# Fitting a minibinder around a tyrosine on uL29

A tyrosine stood out from a helix on our target, with a methionine one turn away and a spread of lysines nearby. That target was large ribosomal subunit protein uL29, from the unclassified Microgenomates group.

Target sequence: MKRKDKIQIHTMNKTELASQIQAIGEQIKKMKMERYTKPAKNVHEITIAKRKYAIMKTVLSQKHQGESV

Starting minibinder, 92 residues: SPRLFNLVLSTLVEIEDGLDDGRPVTAEQIERLRRYNRRLAREPASPRVDQVLTALVRELPEIARRTRSPARARAIRAVLAEARAIRRRVRQ

The two are predicted to dock like this:
Amino acid sequence: MKRKDKIQIHTMNKTELASQIQAIGEQIKKMKMERYTKPAKNVHEITIAKRKYAIMKTVLSQKHQGESV
Amino acid sequence: SPRLFNLVLSTLVEIEDGLDDGRPVTAEQIERLRRYNRRLAREPASPRVDQVLTALVRELPEIARRTRSPARARAIRAVLAEARAIRRRVRQ
Repeated sequence: MKRKDKIQIHTMNKTELASQIQAIGEQIKKMKMERYTKPAKNVHEITIAKRKYAIMKTVLSQKHQGESV
Repeated sequence: SPRLFNLVLSTLVEIEDGLDDGRPVTAEQIERLRRYNRRLAREPASPRVDQVLTALVRELPEIARRTRSPARARAIRAVLAEARAIRRRVRQ
């Protein structure tokens, strides 16, 4: 994951982060379904998206604890 | 039966999403997969039936490994064994 992406995630407010988490979650679900119906090789894309999702969830949890970045 | 095939695949994705989000496989989801196996067993042999059974055979071992409940992991492995048996008959 790019350093610039990590910096951007840490600068988002709670509302923006929650929205992005929902959007990437839906994208991951779509990619998982496409894995079965299309000949596309998207295993790496799913792994990258899951990693971003996990980081965003962690940062959101940190912001709920009262620490702003 | 295109609807059945979609129900199986979407259930596998639903389970994977839950596990990725820290939510365990539910007994209701396992029972759905059990019912799907019985319906797949009655389908005429076809490349599509093979494809759906292959998805079950590929995904269920990982789902079982990620399941902390020994009873539920055992139930998932039973569904896997059934899917393997059905696929063997389809491939005859």

Every structure here, and every verdict on a change, came from computation rather than measurement.

At the start, the binder's first helix laid L9 and V13 against the target around M33, while its acidic E16, D17, D20 and D21 paired with the target's K32, R35, K50 and K57. From the binder's third helix, Q51, A55 and E59 met that tyrosine, Y36. Each new design was made from the running best, initially this starting sequence.

## L9F/A55K/E59R

The first design changed three binder residues around target Y36. L9 had rested against it and M33, A55 had touched it, and E59 had both touched it and hydrogen-bonded to it. Computed binding fell sharply, and no reliable pose emerged. Two new positive charges may have suited this lysine-rich site poorly, although no single change could be blamed.

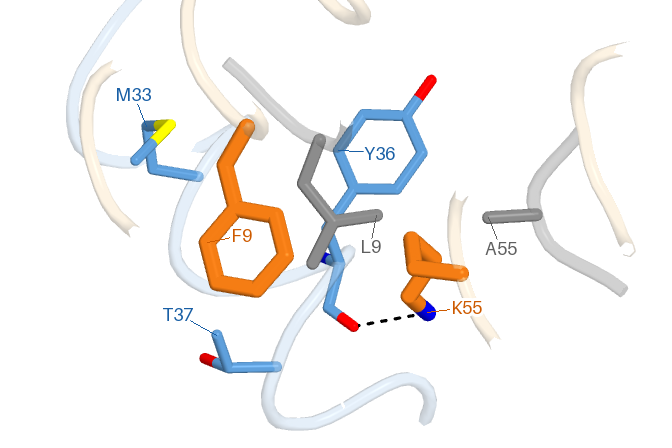
L9F and A55K are shown by target M33, Y36 and T37, with old side chains gray, new ones orange and target residues blue. In every panel, a dashed line is a polar contact in that particular model; the description keeps to bonds found in a majority of the models.

## E16Q/A55T

Binder E16, which lay against target K32 and formed salt bridges with R35 and K50, became glutamine, while A55, beside target Y36, became threonine. The pair was predicted to weaken binding. The binder's placement was uncertain, so the lost charge was only one possible cause.

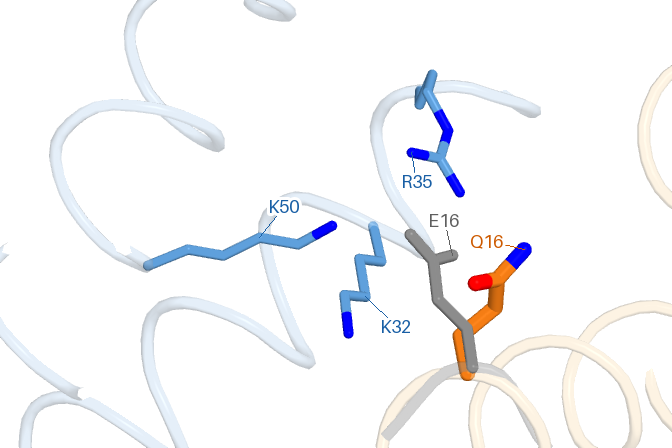
E16Q is overlaid on the earlier pose near target K32, R35 and K50.

## L9S

Here serine alone replaced the binder leucine that leaned on target M33 and Y36. Computed binding went down steeply, with no dependable pose. A small polar side chain probably could not cover those two largely nonpolar neighbours as leucine had.

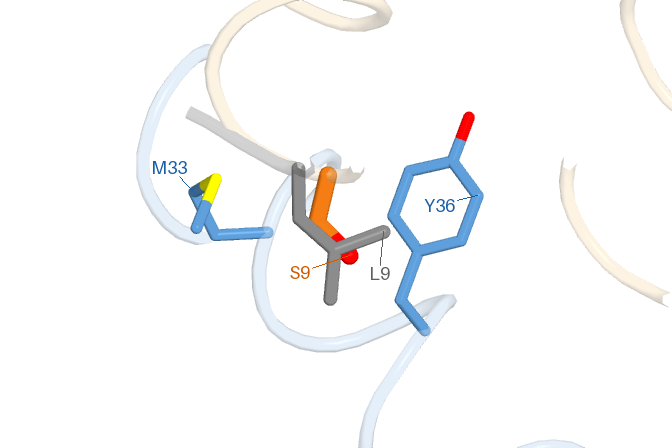
L9S appears beside target M33 and Y36.

## L9Y/E14G/D17W

Three changes came together on the binder's first helix. L9 had contacted target M33 and Y36, E14 had no steady partner, and D17 had formed a salt bridge with target K32. This design was predicted to strengthen binding, and it became the running best.

Y9 kept the leucine's contacts and reached target T37. W17 spread across target G25, I28, K29 and Y53, while G14 made no lasting contact. Binder L12 and V13 also settled against Y36. A glycine on a target helix leaves room for a broad ring, so added buried surface was a plausible explanation, though the credit belonged to the three changes jointly.

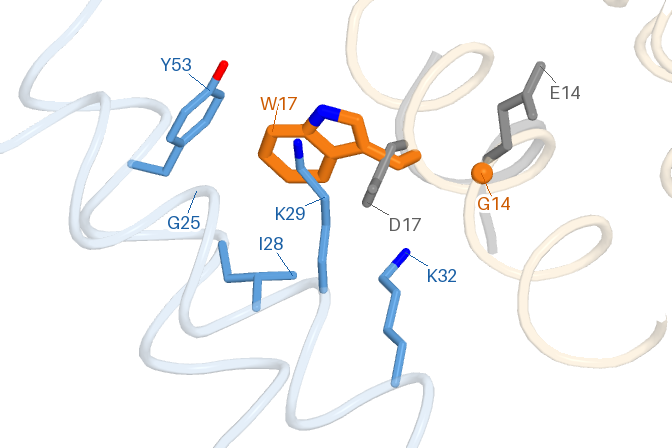
D17W and E14G are shown with target G25, I28, K29, K32 and Y53.

## Y9V/D21A/R58E

In the new running best, binder Y9 covered target M33, Y36 and T37, D21 paired with target K57, and R58 only grazed Y36. Replacing all three sent computed binding far down and left the pose unresolved. Losing a ring and a salt bridge could each have contributed.

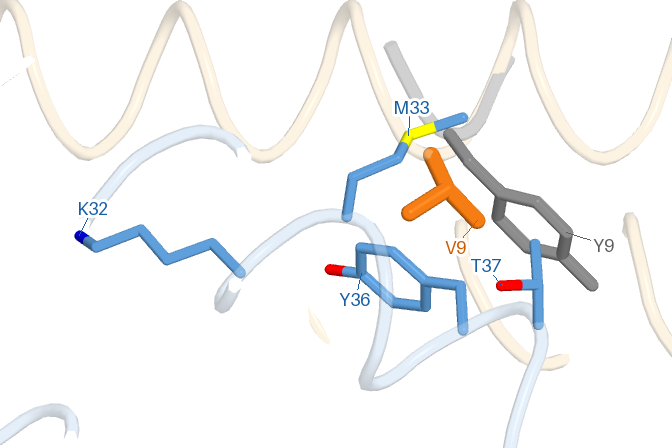
Y9V is overlaid on the earlier pose by target M33, Y36 and T37.

## E16N/E59V

This design replaced two binder glutamates: E16, now salt-bridged to target K32 and R35, and E59, which lay along Y36 and hydrogen-bonded to it. The prediction was much weaker binding. No trustworthy pose was available to show whether lost charge or shorter reach mattered, or at which position.

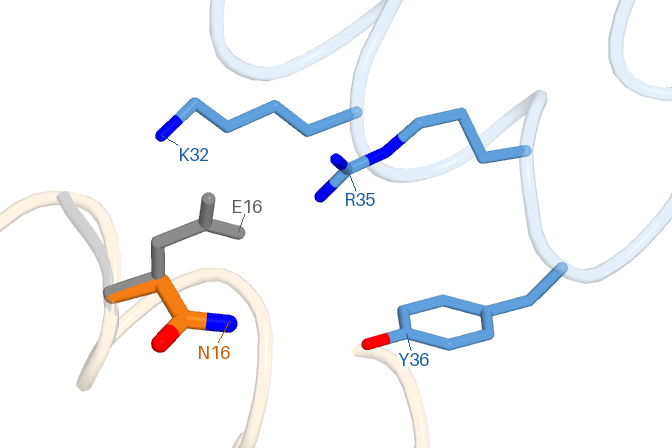
E16N is placed on the earlier pose near target K32, R35 and Y36.

## E16N/W17D

The same asparagine came with a return to aspartate at binder position 17. E16 had paired with target K32 and R35, and W17 had covered G25, I28, K29 and Y53. Computed binding stayed about level, and the running best was kept.

N16 only brushed target Y36, while D17 recovered its salt bridge to K32. Binder S10 gained a hydrogen bond to target K29, and Q51 met T37, although V13 and D20 lost contacts. Perhaps an acid at 17 partly stood in for the one removed at 16.

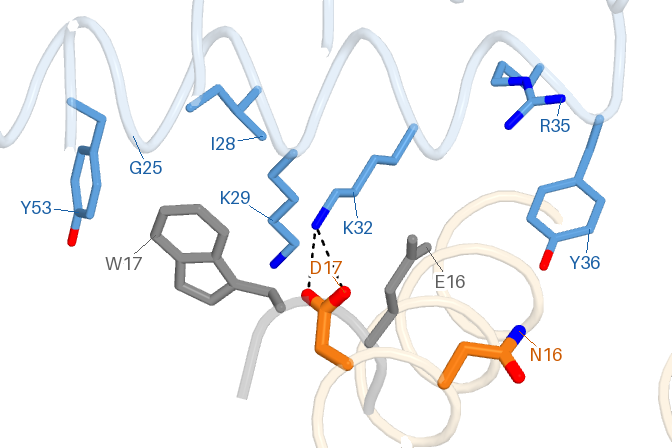
W17D and E16N are shown among target I28, K29, K32, R35, Y36 and Y53.

## Y9F/V13L/E59M

Binder Y9, over target M33, Y36 and T37, lost its hydroxyl. V13, tucked among K29, K32, M33 and Y36, grew to leucine, and E59 traded the carboxylate that bonded to Y36 for methionine's thioether. Predicted binding weakened greatly, and the binder could not be placed with confidence. Crowding at position 13 was one candidate, but the changes could not be separated.

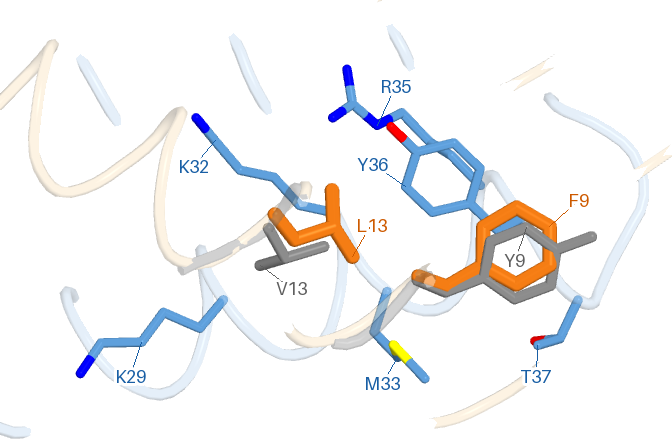
V13L and Y9F are overlaid on the earlier pose by target K29, K32, M33, Y36 and T37.

## S10T/L12Y/E59G

Before these changes, binder S10 had skimmed target M33, while L12 and E59 both lay against Y36. Computed binding dropped heavily, with no reliable arrangement to inspect. A bulkier residue at 12 and a missing side chain at 59 might both have disturbed the tyrosine's surroundings.

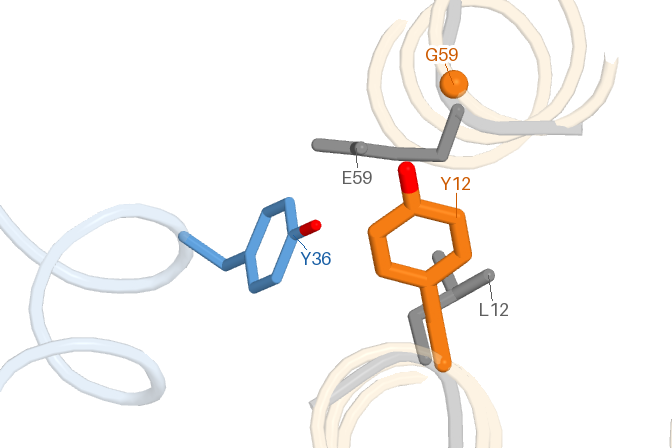
L12Y and E59G are placed on the earlier pose around target Y36.

## E59V

Now binder E59, with its hydrogen bond and close contact to target Y36, was changed on its own. Valine was predicted to weaken binding severely.

V59 still touched Y36 but offered no hydrogen bond. Over on the first helix, D20 and D21 lost their salt bridges to target K32 and K57, and E16 no longer rested on K32. The glutamate's length or charge seemed to help seat the binder as a whole.

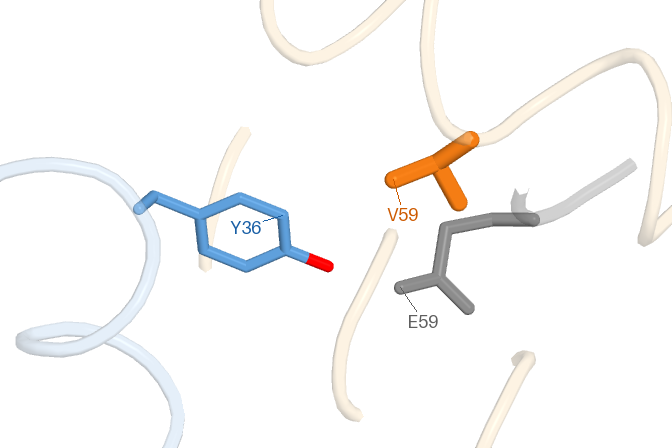
E59V is shown next to target Y36.

## S10G/V13A

Two binder side chains shrank: S10, at the fringe of target M33, and V13, which contacted K29, K32, M33 and Y36. Computed binding went up, and both changes joined the running best.

G10 remained marginal, and A13 kept K32 and M33. Binder W17 now also reached target K32 and K50, and D21 leaned on Y53, although E59 lost its hydrogen bond to Y36. That bond was evidently dispensable here. Smaller side chains may have let the helix settle closer, but neither change was tested alone.

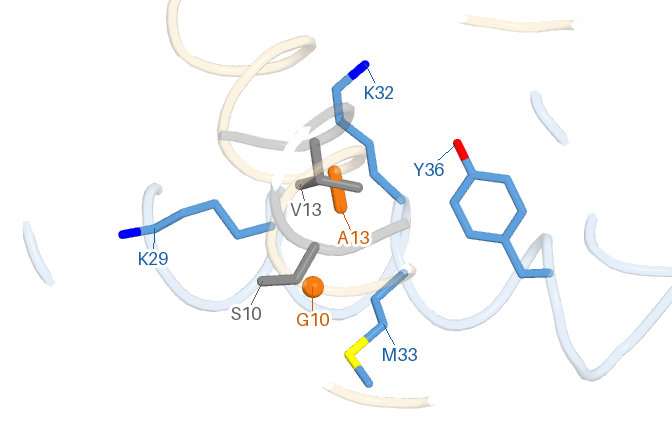
V13A and S10G appear with target K29, K32, M33 and Y36.

## E16N/W17F/Q51H

By this point binder W17 spanned target G25, I28, K29, K32, K50 and Y53. E16 paired with K32 and R35, and Q51 lightly touched Y36. With all three replaced, modelled binding was far weaker and the pose uncertain. Unlike E16N/W17D, this design supplied no substitute acid, and it also shrank the ring, either of which might have mattered.

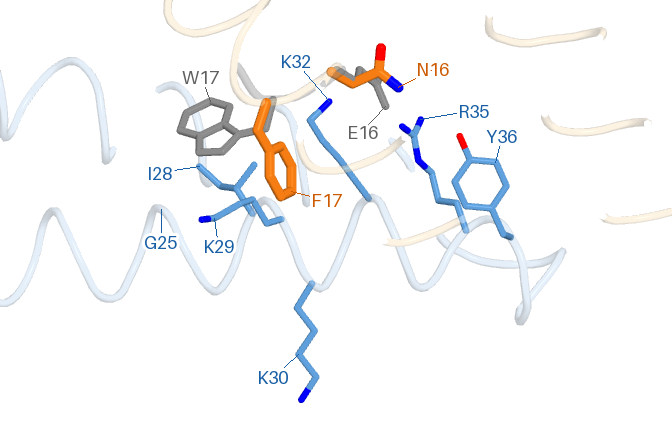
W17F and E16N are overlaid on the earlier pose by target G25, I28, K29, K32 and R35.

## E16V

Valine alone took the place of binder E16, the partner of target K32 and R35. Computed binding fell a long way, and no convincing pose remained. Valine cannot form salt bridges and is less comfortable in a helix, so it plausibly suited this polar spot poorly.

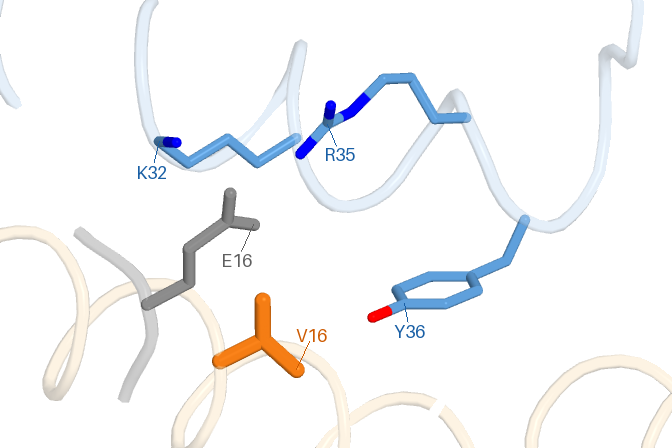
E16V is placed on the earlier pose near target K32, R35 and Y36.

## A13D

Binder A13, whose methyl group sat against target K32 and M33, became aspartate. The change was predicted to weaken binding drastically. There was no dependable pose, but a likely cost was burying a charge in a tight space beside methionine, even with lysines close by.

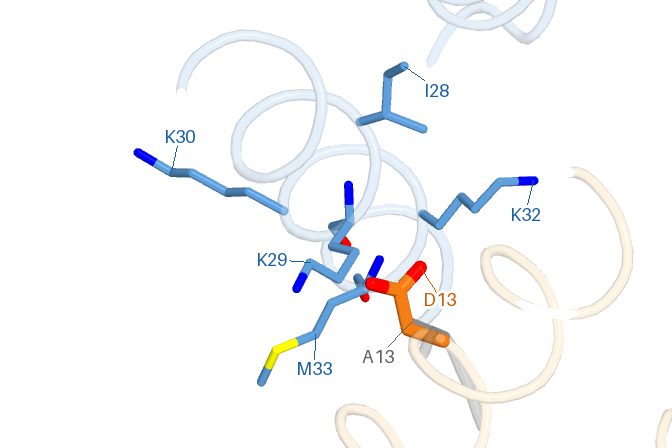
A13D is overlaid on the earlier pose among target K29, K32 and M33.

## E16Q

Glutamine kept the size of binder E16 while removing the charge that paired with target K32 and R35. Computed binding went sharply down. The pose shifted, and Q16 hydrogen-bonded to target Y36 instead. Together with the other changes at 16, this suggested that negative charge mattered here, since its removal was tolerated only in the design with an aspartate next door.

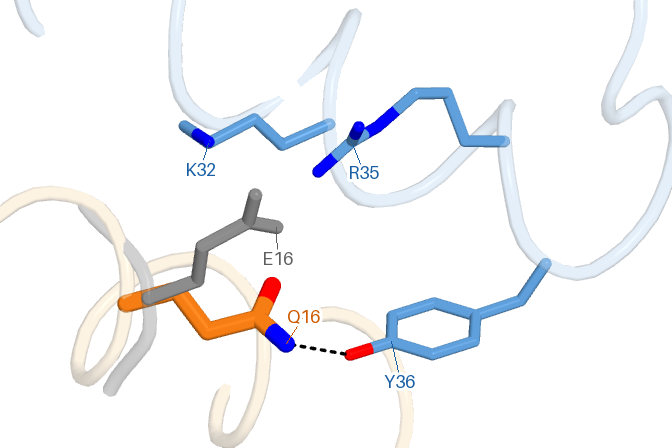
E16Q is shown with target K32, R35 and Y36.

## A55V

On the binder's third helix, A55, which touched target Y36, grew to valine. This was predicted to strengthen binding, and the design became the running best.

V55 still lay against Y36, which now hydrogen-bonded to binder E16 and to the backbone at L12 and A13. The extra bulk may have nudged the ring toward the first helix. E16 gave up its salt bridges to K32 and R35, so those particular pairings could not fully explain the preference for glutamate.

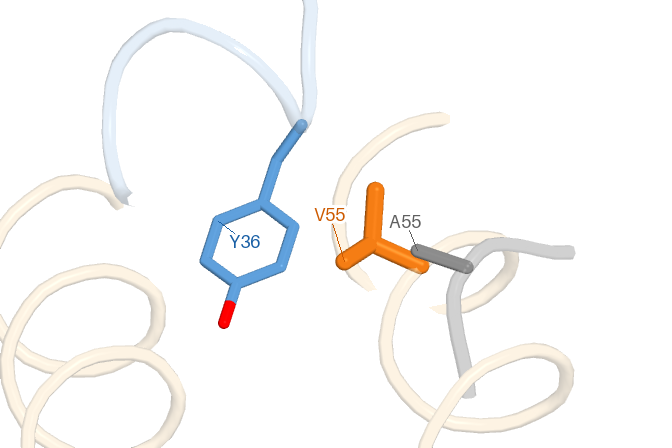
A55V appears beside target Y36.

## Q51I

Binder Q51, in only glancing contact with target T37, became isoleucine. Computed binding dropped steeply, without a reliable pose. So slight a contact did not explain so large a loss.

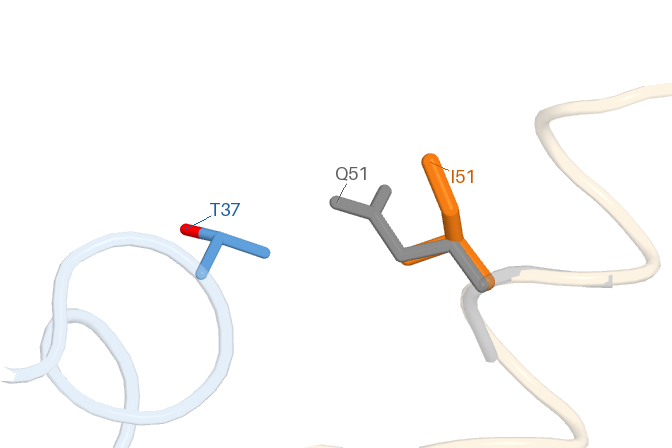
Q51I is overlaid on the earlier pose next to target T37.

## L9Y/S10G/V13A/E14G/D17W/A55V

The best design overall carried these six changes. Its predicted binding was far stronger than that of the starting design, and its interface was modelled with confidence.

Final sequence: SPRLFNLVYGTLAGIEWGLDDGRPVTAEQIERLRRYNRRLAREPASPRVDQVLTVLVRELPEIARRTRSPARARAIRAVLAEARAIRRRVRQ

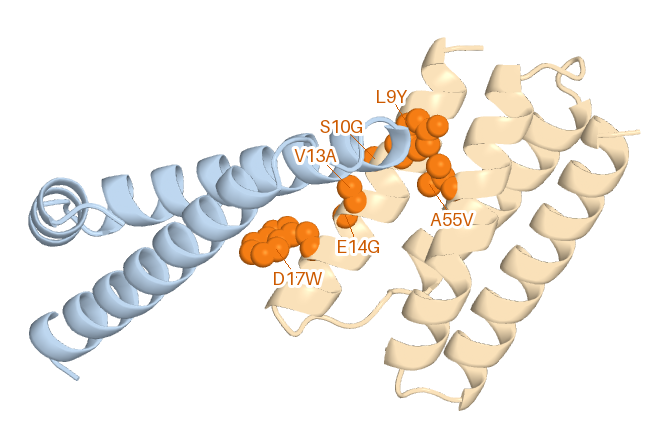
The whole final complex is shown with the target pale blue, the binder pale orange and side chains that differ from the start as orange spheres.

So what did this target want? The predictions favored enclosing its Y36 between two binder helices, with tyrosine at 9, leucine at 12, valine at 55 and glutamates at 16 and 59. They favored a small nonpolar residue at 13, against target K32 and M33, and tryptophan at 17, across the patch around G25 and Y53, though both arrived alongside other changes. The aspartates retained at binder 20 and 21 met target K32, K50 and Y53.

The predictions argued against a small polar residue at 9, an acid at 13, valine at 59, isoleucine at 51, and removing the charge at 16 without a neighbouring replacement. Overall, they favored a snug seat for the target's tyrosine, a broad ring over its glycine, and acidic side chains facing its lysines.